Q: The target is a YCII-related domain-containing protein from Enterobacterales.

Target sequence: MLHAITLEYAGTKHELEKYIDAHKKWLAENIKQGRVVFAGPLEDGTGGFILAHGTESAAVVEMLSDDPFVHQGLVRVEIKTIEPAICSGHFYAGWAGEAKSL

Starting minibinder: GKKSLTAEDVEKIAWNFGIKVEKGKEVIINPENVKKYGIPIYIPSYGLLLYAKSELEIKLAIEELERIIEEAKPDEETKVKLAKELIEIFKKAL

The predicted pose of the binder on its target:
């Protein structure tokens, strides 16, 4: 399963700046551990996007609960869970589940 | 300092995880709202009816309530009691 996660900013700029370094460290660790495929800011500046990989909801819940932004109530979390069906040949097979590579 | 969990605190948690909040004098669960909004969580002590899109949002809310318990100060026993009661309500919705 892939999880499309949107973190919409809900805190003040000052509050977000206080925790941004801890949030980035949290992201880097989850990328290194293979739980996050990629992350980046939304183009409209309203928040960030995270593509996560996991077979169980418990892993995604634990990961998100440890985010300093989530812990401090500084973001609104939106999750869409996706069963991959088709993917590019350039997409790592370990994230694609049973998707057909084209 | 806060020694309790208010309806406003519960609404904030729900909002942070994309859980829809219904409140008012009469809170009614009906099939149209369940189909449109998802899993109902009724909290009669707060006069709240919540709707979660999936079990993920419910589990995130439970983790936040557990964290509130873990971080509670010794003089916040009422907050801990209320958080434990809310966790059981959320778990029953799973």
């Amino acid at each position: 399963m892939l999880h499309a996660i949107t973190l919409e900013y809900a805190g003040t700029k000052h509050e977000l700046e206080k925790y941004i370094d801890a949030h980035k460290k949290w992201l880097a660790e989850n990328i290194k551990q293979g739980r996050v495929v990629f992350a980046g800011p939304l183009e409209d500046g309203t928040g960030g996007f995270i593509l996560a990989h996991g077979t169980e909801s418990a892993a995604v819940v634990e990961m998100l609960s440890d985010d300093p932004f989530v812990h401090q109530g500084l973001v609104r979390v939106e999750i869409k869970t996706i069963e991959p069906a088709i993917c590019s040949g350039h997409f790592y097979a370990g994230w694609a589940g049973e998707a057909k590579s084209l | 300092g806060k020694k309790s969990l208010t309806a406003e605190d519960v609404e904030k948690i729900a909002w942070n995880f994309g859980i829809k909040v219904e409140k008012g004098k009469e809170v009614i669960i009906n099939p149209e709202n369940v189909k449109k909004y998802g899993i109902p969580i009724y909290i009669p002590s707060y006069g709240l009816l919540l709707y979660a899109k999936s079990e993920l949002e419910i589990k995130l809310a439970i983790e936040e309530l557990e964290r509130i318990i873990e971080e509670a100060k010794p003089d916040e026993e009422t907050k801990v009691k209320l958080a434990k009661e809310l966790i059981e309500i959320f778990k029953k919705a799973l």

A: All the structures and binding outcomes here are computed predictions, and none is a measurement.

Q: Is the binder weaker or stronger with R67K?

A: Neither, by prediction, so the starting design remains the current lead. R67, on the binder's third helix, rests against target H71. Lysine keeps that contact, touches target S65, hydrogen-bonds to its backbone and forms a salt bridge with target D66. The added contacts bring no evident gain, perhaps because these polar groups are as well served by water.

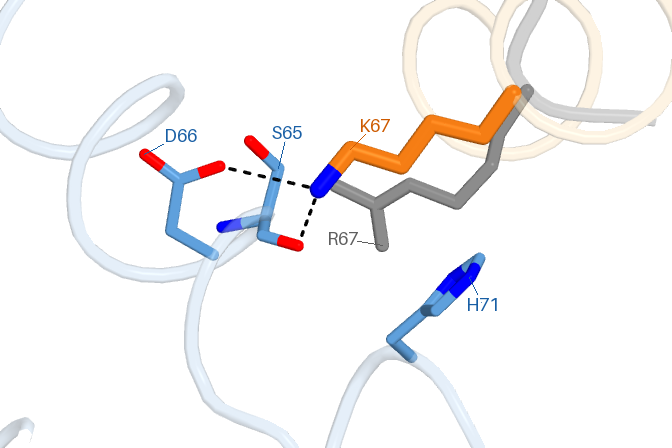
R67K is shown with the old side chain in gray, the new one in orange, and target residues S65, D66 and H71 in blue. In every panel, a dashed line is a polar contact in that particular model; the text counts only contacts that most of the models share.

Q: If the L60F variant were made, would it lose grip on the target?

A: Yes, its predicted grip loosens greatly. L60, on the binder's third helix, nestles against V61 and L64 of a target helix. With phenylalanine, the binder has no reliable placement. Both side chains are hydrophobic, so the ring is probably too bulky for the space.

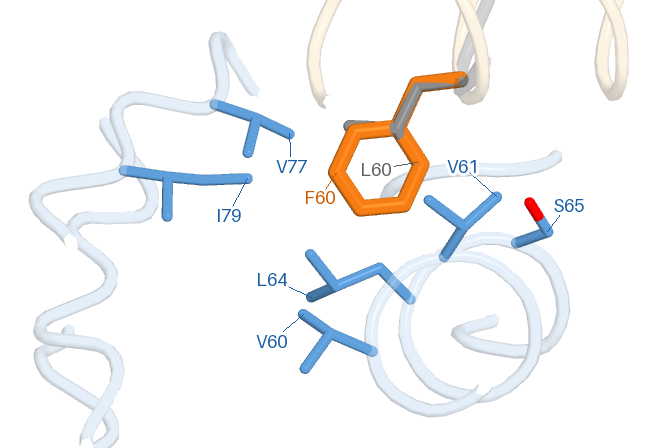
L60F is laid onto the earlier pose, near target V61, L64, V77 and I79.

Q: Does N16K compromise recognition of the target?

A: No, modelled recognition is about the same, and the swap is not kept. N16, on the binder's first helix, makes a backbone-to-backbone hydrogen bond with target V77. Lysine preserves it, while also touching target V70 and bonding to its backbone. A main-chain link can plausibly survive this change of side chain.

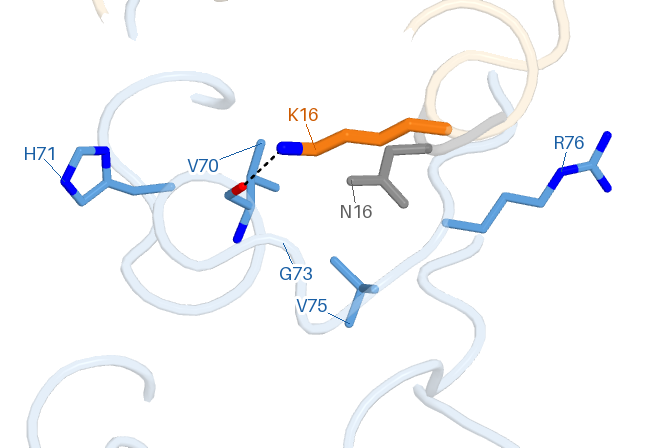
N16K is shown with target V70, H71, G73, V75 and R76.

Q: Weaker or stronger with E63D?

A: Weaker, in the prediction. E63, on the binder's third helix, lies against target S65, and with aspartate the binding pose becomes uncertain. The charge is unchanged, which suggests that glutamate's extra reach, or its greater ease in a helix, matters.

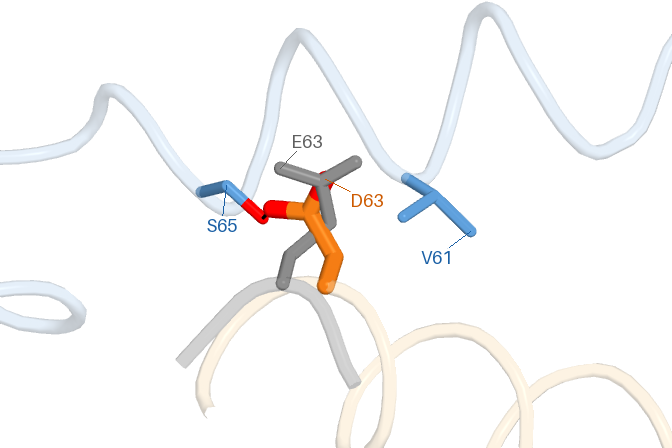
E63D is shown beside target V61 and S65.

Q: Would the E57R variant lose its grip?

A: No, its computed grip stays about the same, and the current lead stands. E57, on the binder's third helix, only grazes target I79. Arginine finds no lasting partner, and the binder docks differently, so this round says little about how arginine suits the original arrangement.

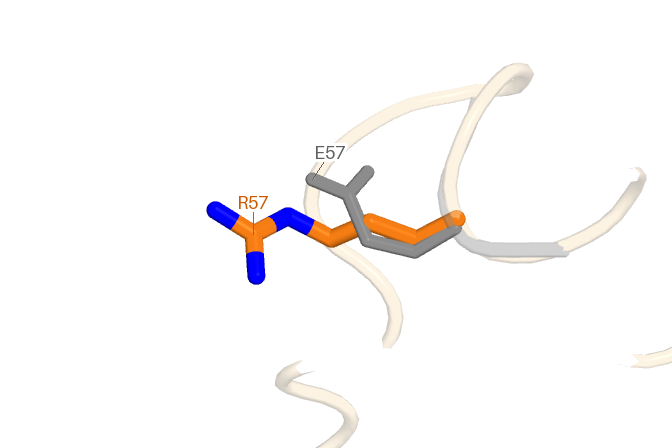
E57R is shown with the old binder laid onto the new pose.

Q: Does K12L compromise recognition?

A: Yes, predicted recognition suffers badly. K12, on the binder's first helix, merely brushes G73 in a target loop, yet leucine leaves no dependable pose. So faint a contact does not explain the loss.

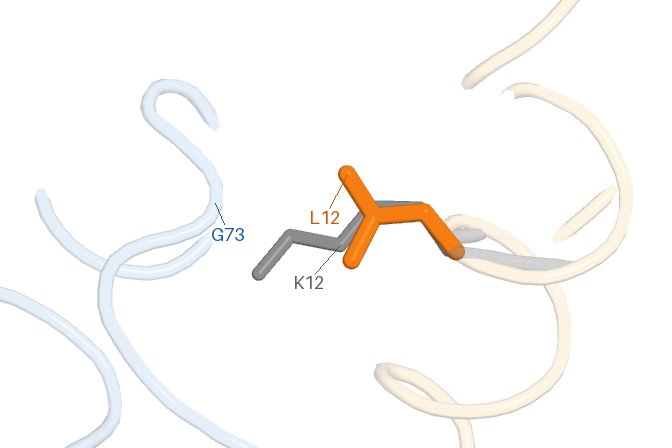
K12L is laid onto the earlier pose, beside target G73.

Q: Is binding weaker or stronger with E57S?

A: Much weaker, as modelled. The binder's glutamate has just a glancing contact with target I79, but the serine variant cannot be placed with confidence. Since arginine is tolerated, losing the negative charge is not a sufficient reason, and the contacts offer no other.

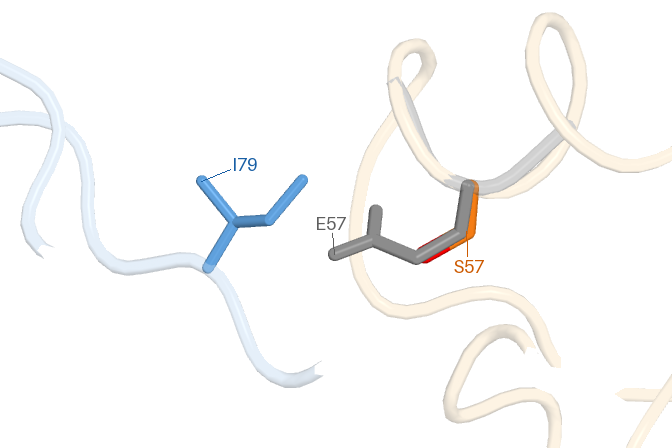
E57S is laid onto the earlier pose, beside target I79.

Q: Would L60G loosen the binder's grip?

A: Yes, the expected grip is far looser. Glycine removes the side chain that meets target V61 and L64, and no convincing pose remains. It may also destabilize the helix. Together with L60F, this suggests a site that needs filling but has limited room.

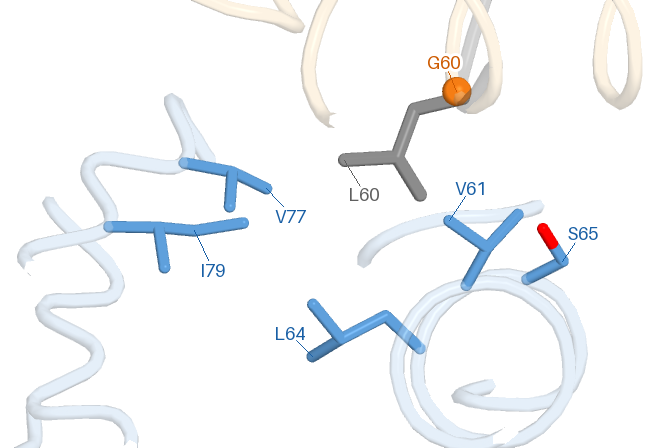
L60G is laid onto the earlier pose, near target V61, L64, V77 and I79.

Q: Does K53M impair recognition of the target?

A: Yes, recognition is predicted to decline. K53 sits in a binder loop, just within reach of target E78, and with methionine the docking is uncertain. A loose attraction between opposite charges may be lost, though the contact is too slight to say.

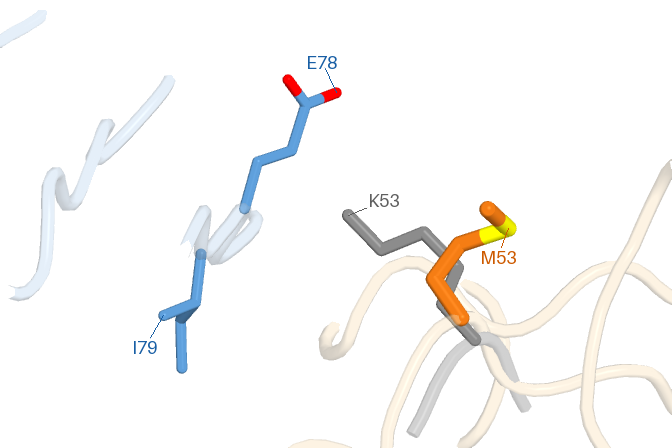
K53M is shown with target E78 and I79.

Q: Weaker or stronger with F17W?

A: Far weaker, by prediction. F17, on the binder's first helix, presses against target V70 and V77, a hydrophobic patch suited to a phenyl ring. Tryptophan yields no trustworthy pose, probably because its larger double ring does not fit.

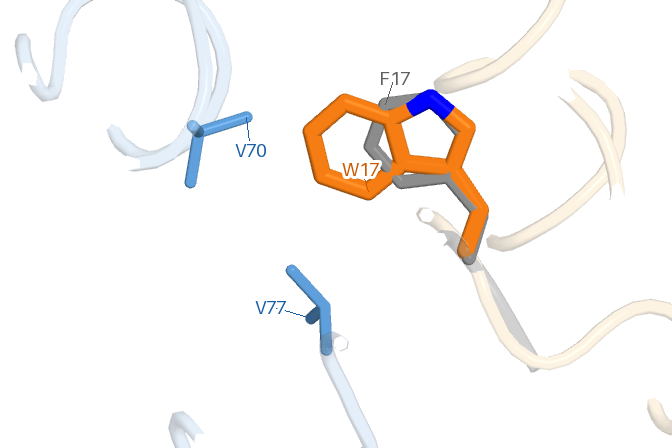
F17W is laid onto the earlier pose, beside target V70 and V77.

Q: If the R67A variant were made, would it lose grip?

A: Yes, its modelled grip loosens. The binder's arginine leans on target H71, whereas with alanine the pose is in doubt. Lysine is tolerated here, so the position seems to need a side chain long enough to reach the target.

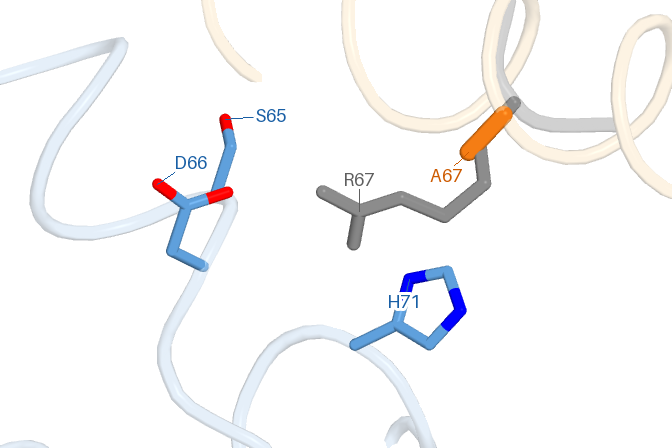
R67A is shown with target S65, D66 and H71.

Q: Does E64Q compromise recognition?

A: No, predicted recognition improves greatly, and this variant becomes the current lead. E64, on the binder's third helix, hardly meets target H71. Glutamine settles against that residue and hydrogen-bonds to its backbone. The side chains are similar in size, but an amide can donate a hydrogen bond to a backbone carbonyl and a charged carboxylate cannot. That, with the lower cost of burying a neutral group, likely explains the gain.

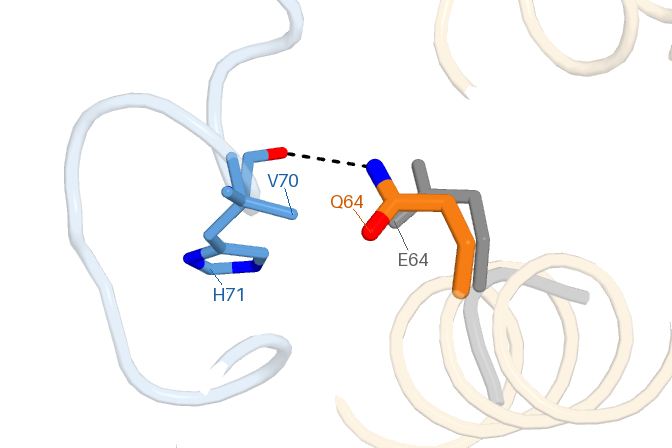
E64Q is shown beside target V70 and H71.

Q: With E64Q carried forward, is the binder weaker or stronger with L56E?

A: Much weaker, in the prediction. L56, on the binder's third helix, sits against target S57, and glutamate leaves the binder without a settled position. Target V60, V61 and I79 are nearby, so a charge is probably unwelcome in these largely nonpolar surroundings.

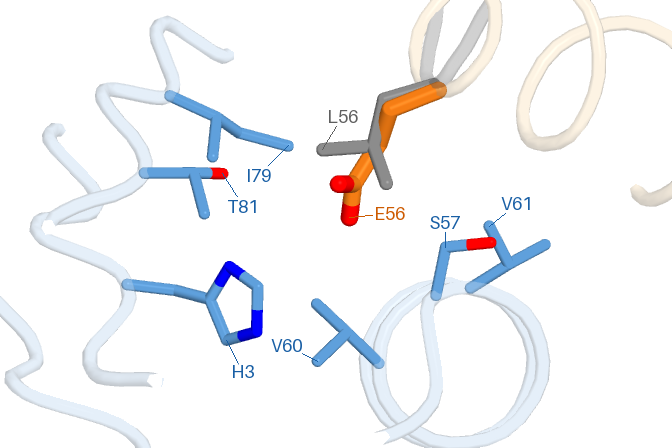
L56E is laid onto the earlier pose, near target S57, V60, V61 and I79.

Q: Would adding R67Y cost the binder its grip?

A: No, its computed grip tightens, making E64Q/R67Y the current lead. In the E64Q design, binder R67 touches target S65, D66 and H71, bonds to the S65 backbone and forms a salt bridge with D66. Tyrosine keeps only the H71 contact and adds a hydrogen bond to target Q72. Binder E71 also loses its hydrogen bond to target H71. A rigid ring against the histidine, tipped with a hydroxyl, apparently outweighs these losses.

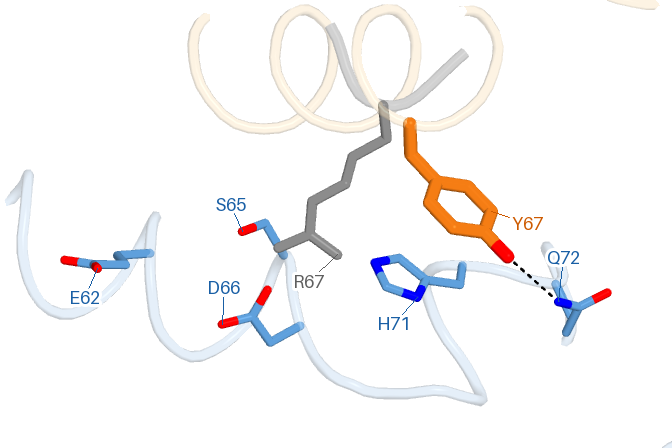
R67Y is shown with target S65, D66, H71 and Q72.

Q: Does W15D compromise recognition of the target?

A: Yes, severely, as modelled. W15, on the binder's first helix, lies against target A10 and R76, with a backbone hydrogen bond to R76. Aspartate holds no stable contact, and the binder shifts to another pose. Although it could in principle pair with arginine, the site seems to favor tryptophan's broad surface.

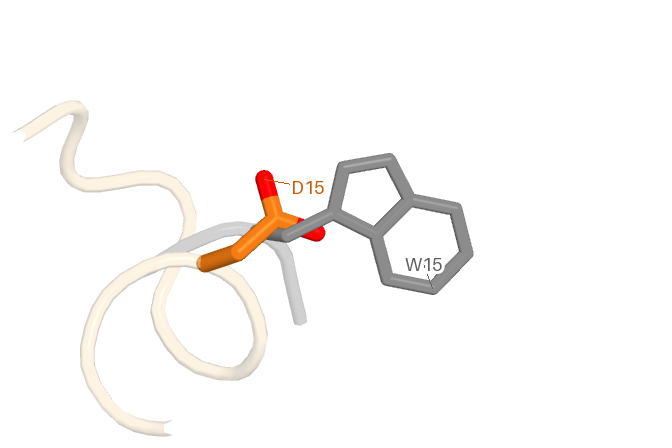
W15D is shown with the old binder laid onto the new pose.

Q: Weaker or stronger with N16G?

A: Far weaker, by prediction. In the current lead, N16 hydrogen-bonds to the backbones of target V75 and V77. Glycine keeps only the main-chain link to V77. Elsewhere, binder K12 loses a hydrogen bond to the target G73 backbone, and binder L60 parts from target L64. Given that lysine is tolerated in the starting design, glycine's flexibility or lack of any side chain may be what unsettles the interface.

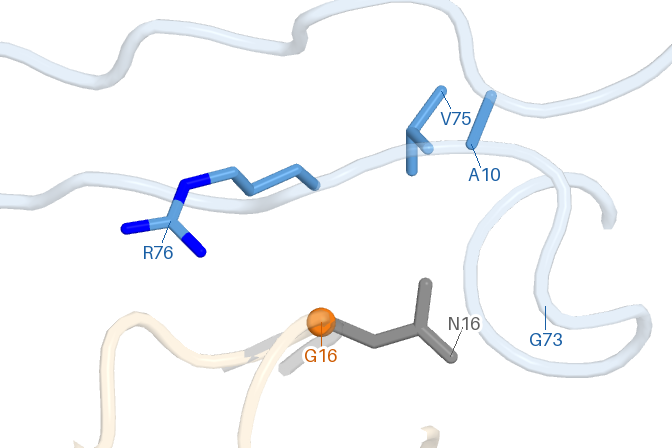
N16G is shown with target A10, G73, V75 and R76.

Q: Would the F17H variant lose grip on the target?

A: Yes, its predicted grip loosens sharply. Where phenylalanine sits firmly on target V70 and V77, histidine only skims them. Binder Q64 also loses both its hydrogen bond and its packing with target H71. The smaller, more polar ring is probably a poor match for the valines.

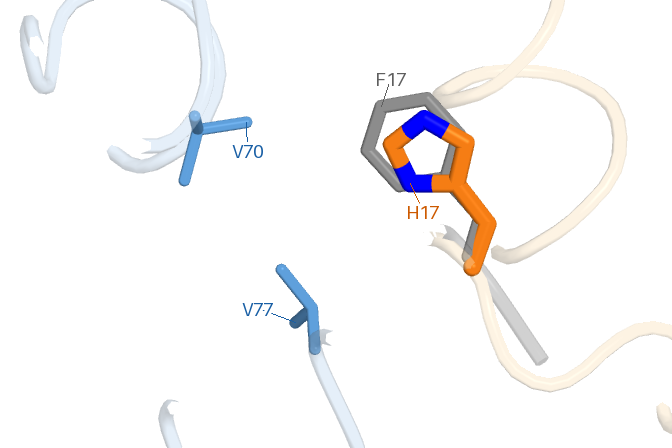
F17H is shown beside target V70 and V77.

Q: Which design ranks best overall?

A: The E64Q/R67Y variant, which is predicted to bind far better than the start and has a confidently modelled interface.

Its sequence: GKKSLTAEDVEKIAWNFGIKVEKGKEVIINPENVKKYGIPIYIPSYGLLLYAKSELEIKLAIEQLEYIIEEAKPDEETKVKLAKELIEIFKKAL

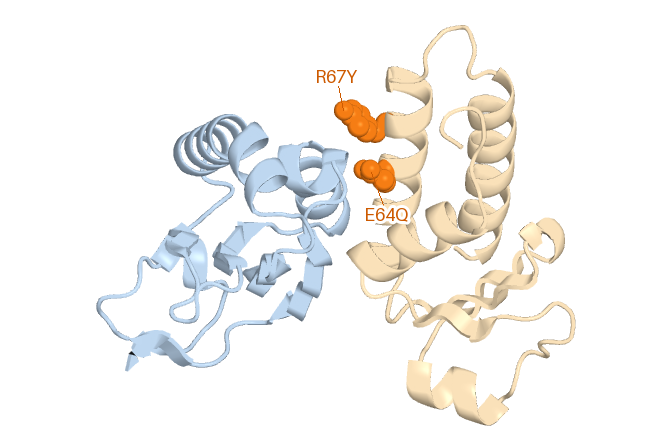
The whole final complex is shown with the target in pale blue, the binder in pale orange, and binder Q64 and Y67 as orange spheres.

Q: What does this target want from a binder?

A: The predictions favor closely fitted hydrophobic side chains, supported by hydrogen bonds to the target's backbone. On the binder's first helix, that means a broad aromatic at 15 against target A10 and R76, and phenylalanine at 17 against target V70 and V77. Between them, asparagine at 16 bonds to the backbone of the target's strand, though lysine also serves in the starting design.

On the third helix, they favor leucine at 56 by target S57, leucine at 60 against target V61 and L64, and glutamate at 63 reaching target S65. Binder K59 also touches target V61, but no swap tests it. Around target H71 and Q72, neutral hydrogen-bonding side chains fare best: glutamine at 64 and tyrosine at 67.

The predictions disfavor larger rings at 17 or 60, histidine at 17, negative charge at 15 or 56, glycine at 16 or 60, and short side chains at 63 or 67. They also disfavor K12L, K53M and E57S, so a binder residue with little target contact is not necessarily free to change.